The starting design was a 64-residue minibinder that laid its four strands against helices and loops of the putative N-acetyltransferase YsnE from Actinomycetota. All structures and outcomes here were computed, so each verdict reflects a predicted interface score and not a measured affinity.

The target: MLIESRPTTDPEIAALVTAQQRELREADGGLDGQVTVTHDDIRYLAVVAAGRAVACGGIQELDPRTGELKRMYVRPAYRGRGIARQLLAALEELAFQQGYAEIRLETGSYLPAAIGLYTSGGYAPIPVYGEYVANPYSRCFAKRLPVAA

The starting binder: MSLRSAKYLFLNIDIFKEPETGVHYFDIEDEETGDVNLFPFGSLKEAFKQLKKYIKEYEKRRRR

This is the structural model for those sequences.
């Protein structure tokens, strides 16, 4: 099992993000319109097993010191194997190498597995921020990264 | 982005268009085995023909 950087144009990333968005719509009770990934300056990592990308996640810049974790997804058959935690650690290393002092993220209150992943990984709850302020189901978390020597 | 989604037994099937290249794909995931197959296609007729063939082989494998 290998973790690789992937460009935003990678069709395997597009497939994983499509699956993630479908699953989120189903959990959220459906959306009225088309959901599209229209804006993508995210630095992606993928987890590769048997020659196929089976999980992804990314870091997007919120400001020069802060990265946002986005697009975390593990295909169903690969869940429960510690893949999400390994991917999270790799994304934190990527964020550190980009010079970020902090990672922030948003997830839904109705997604207990995601919340458990982040809280057990040292993320602490923070006030809801940015575009998420209007959503009563949003929960936001942050983790400080080591200070570069 | 997703144009259509369907589930057949343990298969998740998504059809989407990659926004930068404009290429259409279908993504077939088998939740039991973890197999993932990603196929570009040029027309819906071709896509449905290939999907029908994939489902036929999937059903054959399940009956063993």
């Amino acid at each position: 099992m290998l973790i690789e950087s992937r460009p935003t144009t990678d069709p395997e990333i597009a497939a994983l993000v499509t699956a993630q968005q479908r699953e989120l719509r189903e959990a959220d009770g459906g959306l009225d319109g088309q959901v599209t990934v229209t804006h993508d300056d995210i630095r992606y990592l993928a987890v590769v097993a048997a020659g196929r990308a089976v999980a992804c996640g990314g870091i997007q810049e919120l400001d020069p010191r802060t990265g946002e974790l986005k697009r975390m997804y593990v295909r169903p058959a690969y869940r429960g194997r510690g893949i999400a935690r390994q991917l999270l650690a790799a994304l934190e290393e990527l964020a550190f190498q980009q010079g970020y002092a902090e990672i922030r993220l948003e997830t839904g209150s109705y997604l207990p597995a995601a919340i458990g992943l982040y809280t057990s990984g040292g993320y602490a709850p923070i006030p809801v921020y940015g575009e998420y302020v209007a959503n009563p189901y949003s929960r936001c978390f942050a983790k400080r990264l080591p200070v570069a020597a | 982005m997703s144009l259509r989604s369907a589930k057949y037994l343990f298969l998740n099937i998504d059809i989407f268009k990659e926004p930068e290249t404009g290429v259409h794909y279908f993504d077939i995931e088998d939740e039991e085995t973890g197999d993932v197959n990603l196929f570009p296609f040029g027309s819906l007729k071709e896509a449905f023909k290939q999907l029908k063939k994939y489902i036929k082989e999937y059903e054959k494998r399940r009956r063993r």

The binder's Phe16, Tyr25 and Leu38 covered a helical stretch of the target between Pro11 and Thr18. Its Asp14 formed a salt bridge with target Arg22, while Asp27 and Glu29 paired with target Arg75. On the fourth strand, Gly34 and Val36 made backbone hydrogen bonds to target Tyr78 and Arg52, respectively. Each round changed the best design so far, the incumbent, and was judged against it.

## Round 1: Tyr25 and Glu31

The substitutions p.Tyr25Phe and p.Glu31Phe together came out far behind in the prediction. Binder Tyr25, on the third strand, had rested on target Pro11, and the loop residue Glu31 on target Pro76. The variant could not be placed confidently, and this round alone could not apportion the blame.

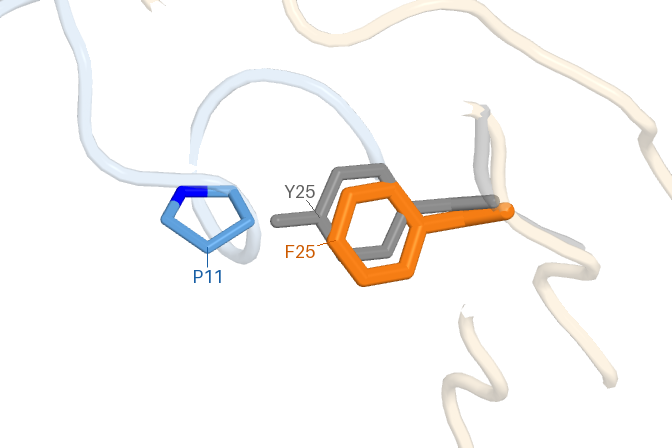
The p.Tyr25Phe site near target Pro11, with the variant overlaid on the earlier pose (old side chain gray, new orange, target residues blue). Each close-up shows one of several predicted models, with close polar atoms joined by dashes; the text follows the consensus of the predictions, so the two can differ.

## Round 2: Tyr25

On its own, p.Tyr25Phe was far inferior by the score, again with no reliable pose. Phenylalanine retains the ring but lacks the hydroxyl, which suggested that this polar group mattered. The original packing against target Pro11 did not explain why.

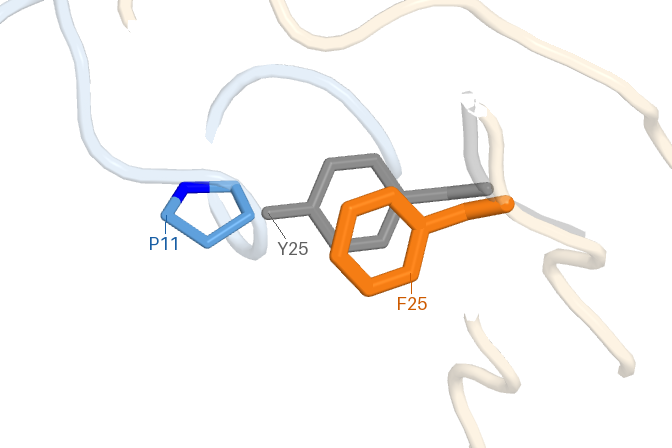
The p.Tyr25Phe variant laid onto the earlier pose, beside target Pro11.

## Round 3: Phe16

With p.Phe16Val, the binder was predicted to bind more weakly. Both residues reached from the second strand to target Ala14, Ala15 and Thr18. Such small side chains leave a helix face open, and a broad ring probably covered it better than valine did.

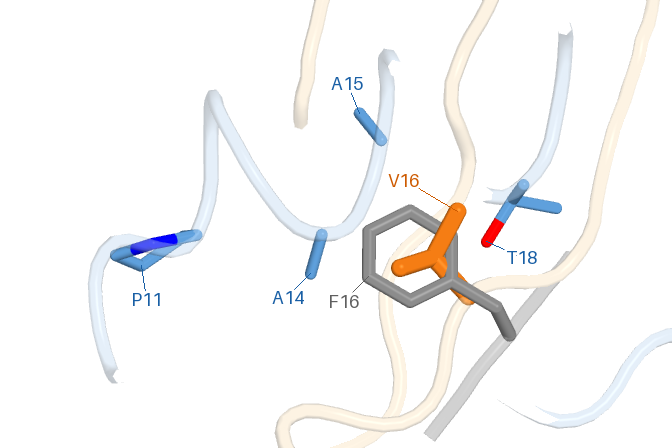
A view of p.Phe16Val with target Pro11, Ala14, Ala15 and Thr18.

## Round 4: Ser2

The substitution p.Ser2Leu came out ahead in the prediction and was carried forward. This first-strand serine had only grazed target Thr18 and Gln34, whereas leucine settled against Thr18 and Arg22. Threonine's methyl group and arginine's long stem both offer nonpolar surface. Covering it apparently outweighed the loss of packing by binder Asn12 on Arg22 and binder Asp14 on Thr18.

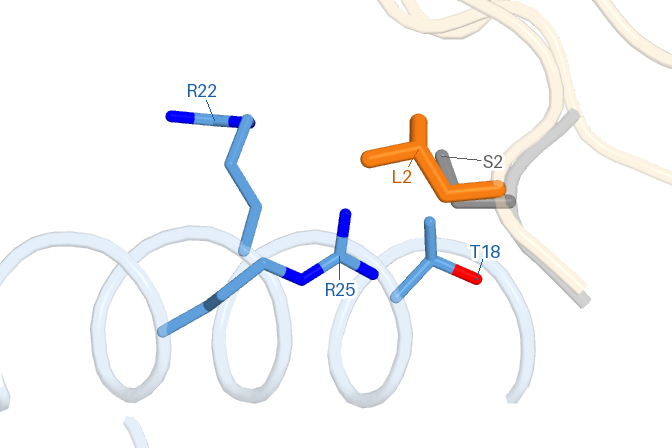
The p.Ser2Leu site with target Thr18, Arg22 and Arg25.

## Round 5: Asp27

The change p.Asp27Tyr was expected to hurt badly. From the third strand, aspartate had touched target Ala15 and formed a salt bridge with Arg75; with tyrosine, no dependable pose emerged. Lost charge pairing, added bulk or both could have been responsible.

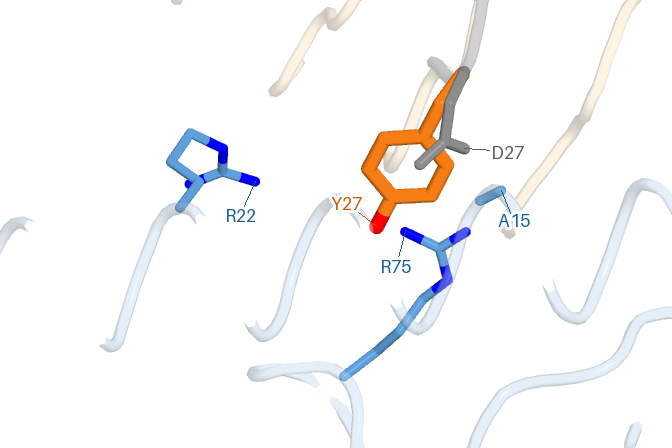
The p.Asp27Tyr variant overlaid on the earlier pose, with target Ala15, Arg22 and Arg75.

## Round 6: Pro19 and Phe26

The variant combining p.Pro19Ile and p.Phe26Leu was superior by the score and became the incumbent. Proline, in a loop, had made no lasting contact, but isoleucine reached target Thr36. Position 26, on the third strand, had no stable target partner before or after.

Binder Met1 also gained packing on target Gln34, and Leu2 now lay against target Val35, with a hydrogen bond between their backbones. This target loop seemed better held, although neither substitution was tested alone.

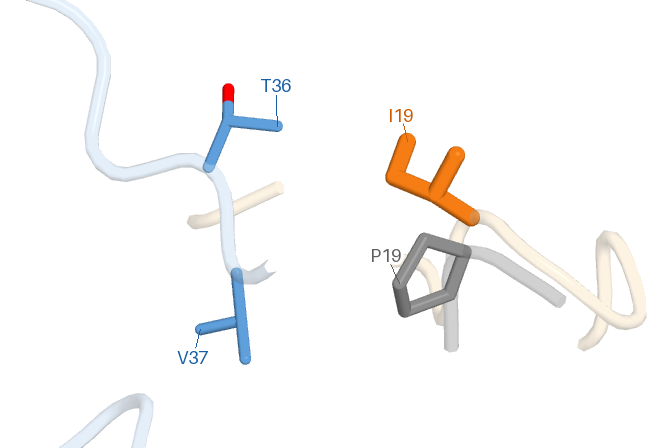
A view of p.Pro19Ile with target Thr36 and Val37.

## Round 7: Met1 and Leu38

Pairing p.Met1Phe with p.Leu38Ala left the design far behind in the prediction. At the start of the first strand, phenylalanine only brushed target Gln34, where methionine had packed. On the fourth, alanine gave up leucine's hold on target Pro11, Glu12 and Ala15. Uncovering that patch was a plausible cost, but the substitutions were not separated, and other contacts shifted too, including the loss of binder Ile19 from target Thr36.

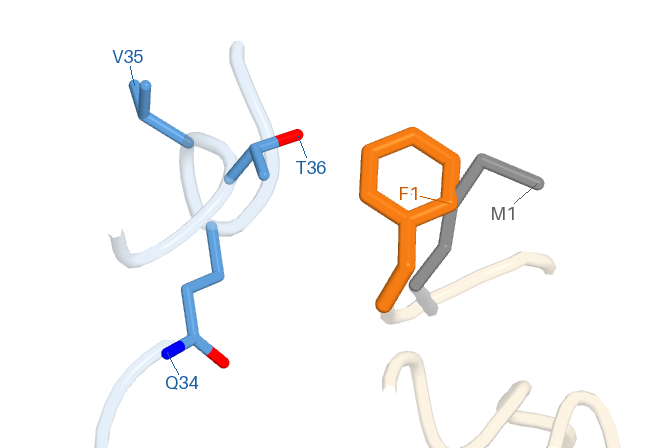
The p.Met1Phe site with target Gln34, Val35 and Thr36.

## Round 8: Leu2 and Glu20

Weaker binding was predicted for p.Leu2Tyr with p.Glu20Met. Tyrosine kept target Thr18 and hydrogen-bonded to Arg25, but lost Arg22 and Val35, including the backbone bond. In the binder's loop, methionine leaned on target Thr9, which glutamate had scarcely reached. Those gains apparently fell short, as binder Met1, Ile19 and Glu29 also lost packing.

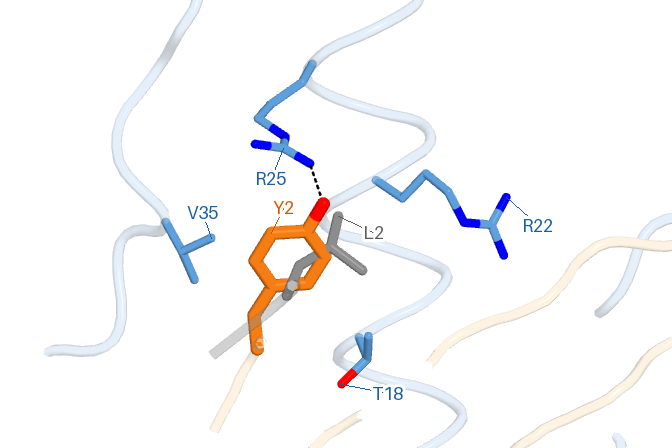
A view of p.Leu2Tyr with target Thr18, Arg22, Arg25 and Val35.

## Round 9: Gly34 and Leu38

Together, p.Gly34Asp and p.Leu38Asn were far inferior by the score. Both altered the fourth strand, and the pose became uncertain. Glycine permits unusual backbone angles, which may have served its hydrogen bond to target Tyr78. Polar asparagine was probably a poor replacement for leucine over target Pro11, Glu12 and Ala15. Either change could have done the damage.

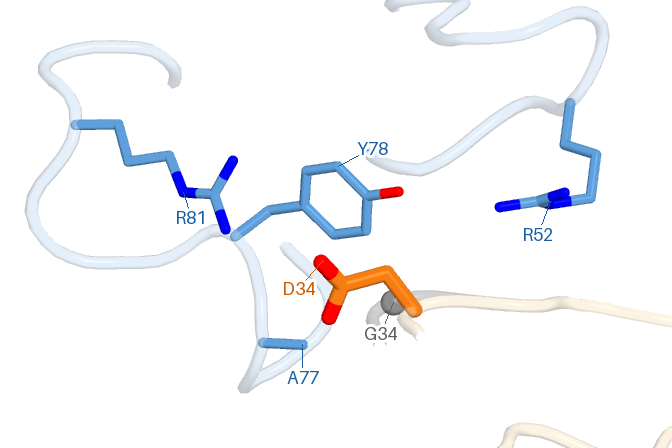
The p.Gly34Asp site with target Arg52, Ala77, Tyr78 and Arg81.

## Round 10: Met1

The substitution p.Met1Tyr came out behind in the prediction. Methionine had rested on target Gln34, while tyrosine merely skimmed Val35. Binder Leu2 lost its packing and backbone bond with Val35, and Ile19 left target Thr36, suggesting that the ring unsettled the fit along this loop.

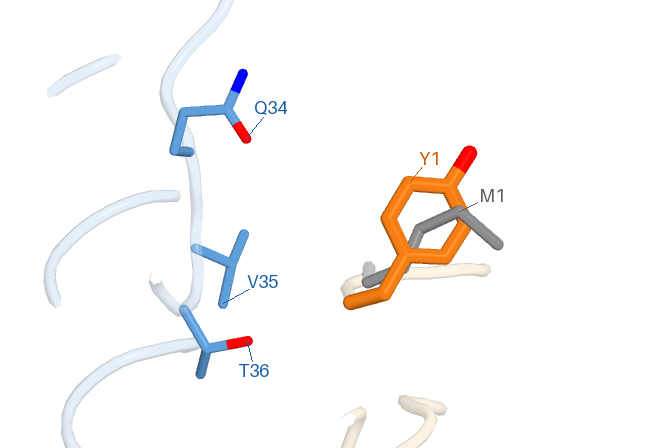
A view of p.Met1Tyr with target Gln34, Val35 and Thr36.

## Round 11: Leu2

With p.Leu2Thr, binding was predicted to weaken. Threonine kept target Thr18 but lost Arg22, Val35 and the backbone hydrogen bond. It generally suits strands, yet like the original serine it seemed too short and polar to span this site.

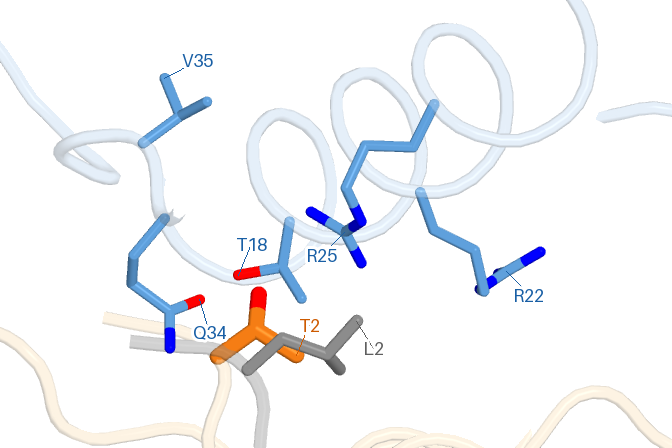
The p.Leu2Thr site with target Thr18, Arg22, Arg25, Gln34 and Val35.

## Round 12: Leu38

The change p.Leu38Tyr was expected to hurt greatly. Tyrosine retained target Glu12 and Ala15, reached Arg52 and hydrogen-bonded to Arg75, but no longer covered Pro11. Taken with the alanine and asparagine variants, this suggested that leucine's nonpolar fit on the helix was worth more than extra partners.

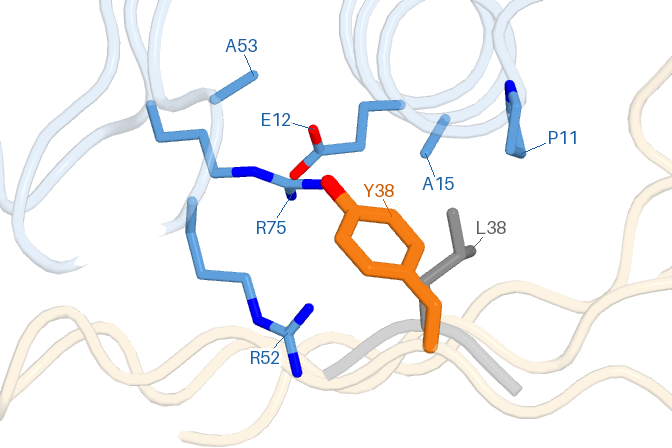
A view of p.Leu38Tyr with target Pro11, Glu12, Ala15, Arg52, Ala53 and Arg75.

## Round 13: Ser5

The substitution p.Ser5Glu finished about level in the prediction and was not kept. Serine, on the first strand, had hardly met target Arg22. Glutamate lay against it and formed a salt bridge with Arg25, but also approached target Glu26, so attraction and repulsion may have cancelled.

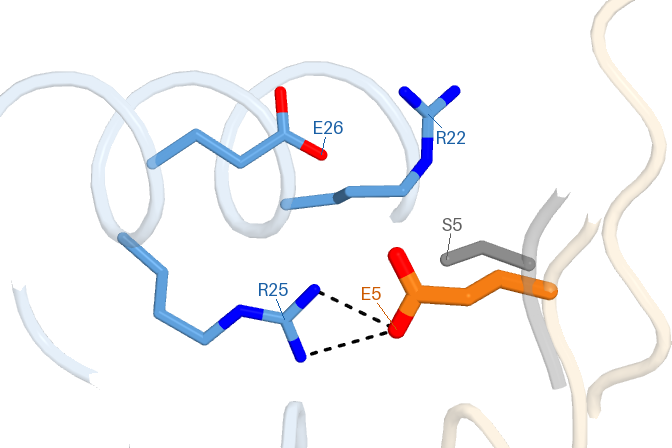
The p.Ser5Glu site with target Arg22, Arg25 and Glu26.

## Round 14: Glu31

By the score, p.Glu31Trp was roughly a tie, and the incumbent stayed. Tryptophan sat on target Pro76 as glutamate had, its large ring finding no further partner. Elsewhere, binder Lys7 paired with target Glu26 but neared the like-charged Arg22, and binder Met1 slipped off target Gln34.

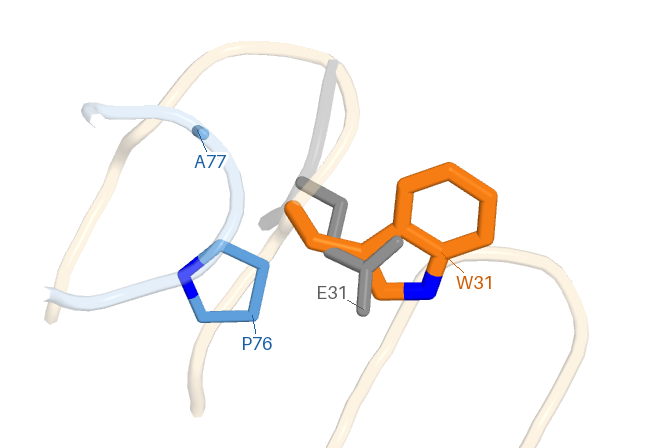
A view of p.Glu31Trp with target Pro76 and Ala77.

## Round 15: Met1 and Asp14

Combining p.Met1Leu and p.Asp14Asn gave a design inferior by the score. Leucine preserved the contact with target Gln34. On the second strand, asparagine reduced aspartate's packing and salt bridge with target Arg22 to a hydrogen bond, although binder Ser5 now touched that arginine. The missing charge seemed the likelier cause, but it was not isolated.

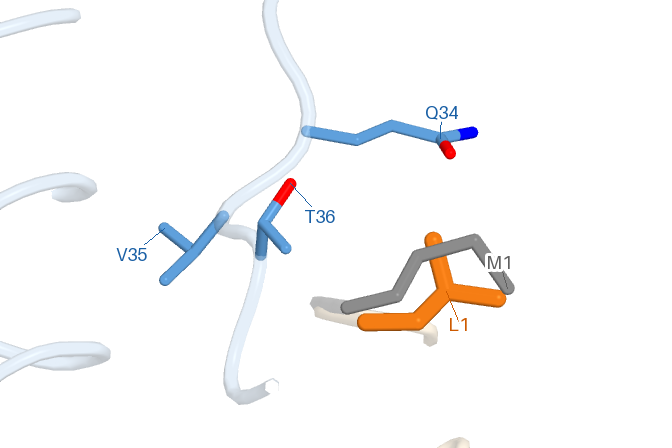
The p.Met1Leu site with target Gln34, Val35 and Thr36.

## Round 16: Glu31

With p.Glu31Val, the binder was predicted to bind more tightly, and it became the incumbent. Valine still met target Pro76, and binder Lys7 gained a salt bridge with target Glu26. That bridge had also appeared with tryptophan, so a compact nonpolar fit against the proline ring may have made the difference.

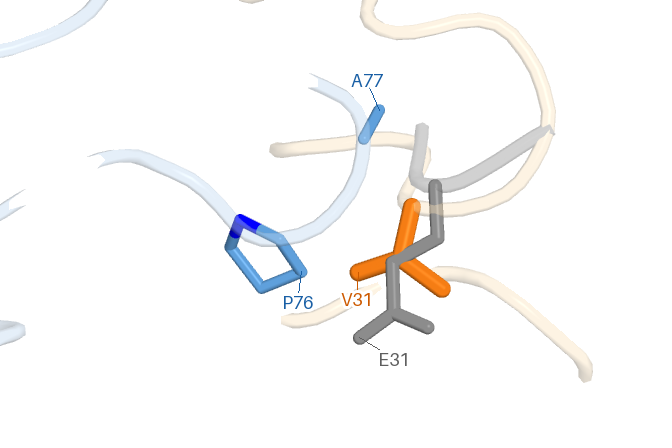
A view of p.Glu31Val with target Pro76 and Ala77.

## Round 17: Leu2

The substitution p.Leu2Phe came out behind in the prediction. Phenylalanine kept target Thr18 and Val35 and added Asp32 and Gly33, but lost Arg22 and the backbone bond to Val35. Binder Met1, Glu18 and Ile19 also lost packing, while Asn12 and Asp14 regained some. As with tyrosine, the ring seemed too bulky to preserve the backbone pairing.

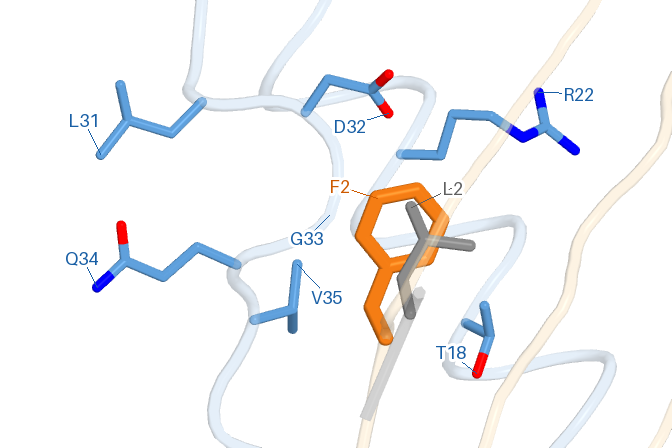
The p.Leu2Phe site with target Thr18, Arg22 and Leu31 through Val35.

## The final design and the target's preferences

The best design overall came from round 16. It carried p.Ser2Leu, p.Pro19Ile, p.Phe26Leu and p.Glu31Val, and finished far ahead of the start in the prediction, with a confidently modelled interface.

The final binder: MLLRSAKYLFLNIDIFKEIETGVHYLDIEDVETGDVNLFPFGSLKEAFKQLKKYIKEYEKRRRR

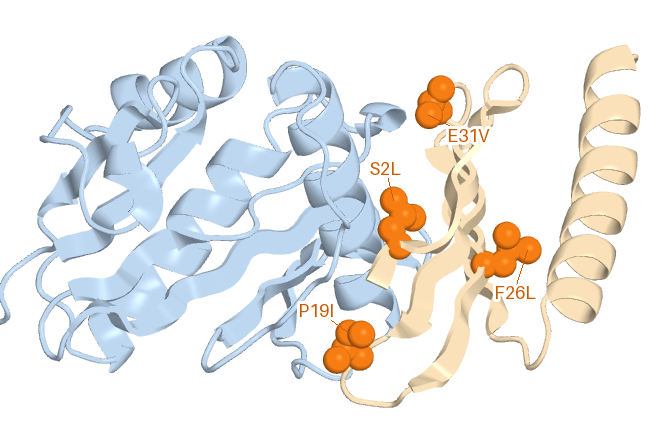
The whole final complex, with the target pale blue, the binder pale orange and side chains that differ from the start as orange spheres.

Over the target's helical surface from Pro11 to Arg22, the predictions favored closely fitted packing: leucine at binder positions 2 and 38, a broad ring at 16, and tyrosine with its hydroxyl at 25. They favored acidic partners for the target's arginines, with binder Asp27 and Glu29 facing Arg75 and Asp14 facing Arg22, although Glu29 was never varied. At the edges, the preferred design set Met1 and Ile19 on target Gln34 and Thr36, and compact Val31 on target Pro76. Backbone hydrogen bonds tied binder Leu2, Gly34 and Val36 to target Val35, Tyr78 and Arg52.

The predictions argued against aromatic rings at binder positions 1, 2, 27 and 38, and against smaller side chains at 2 and 16. Less certainly, because the substitutions came in pairs, they also disfavored shrinking Leu38, replacing Gly34 or neutralizing Asp14.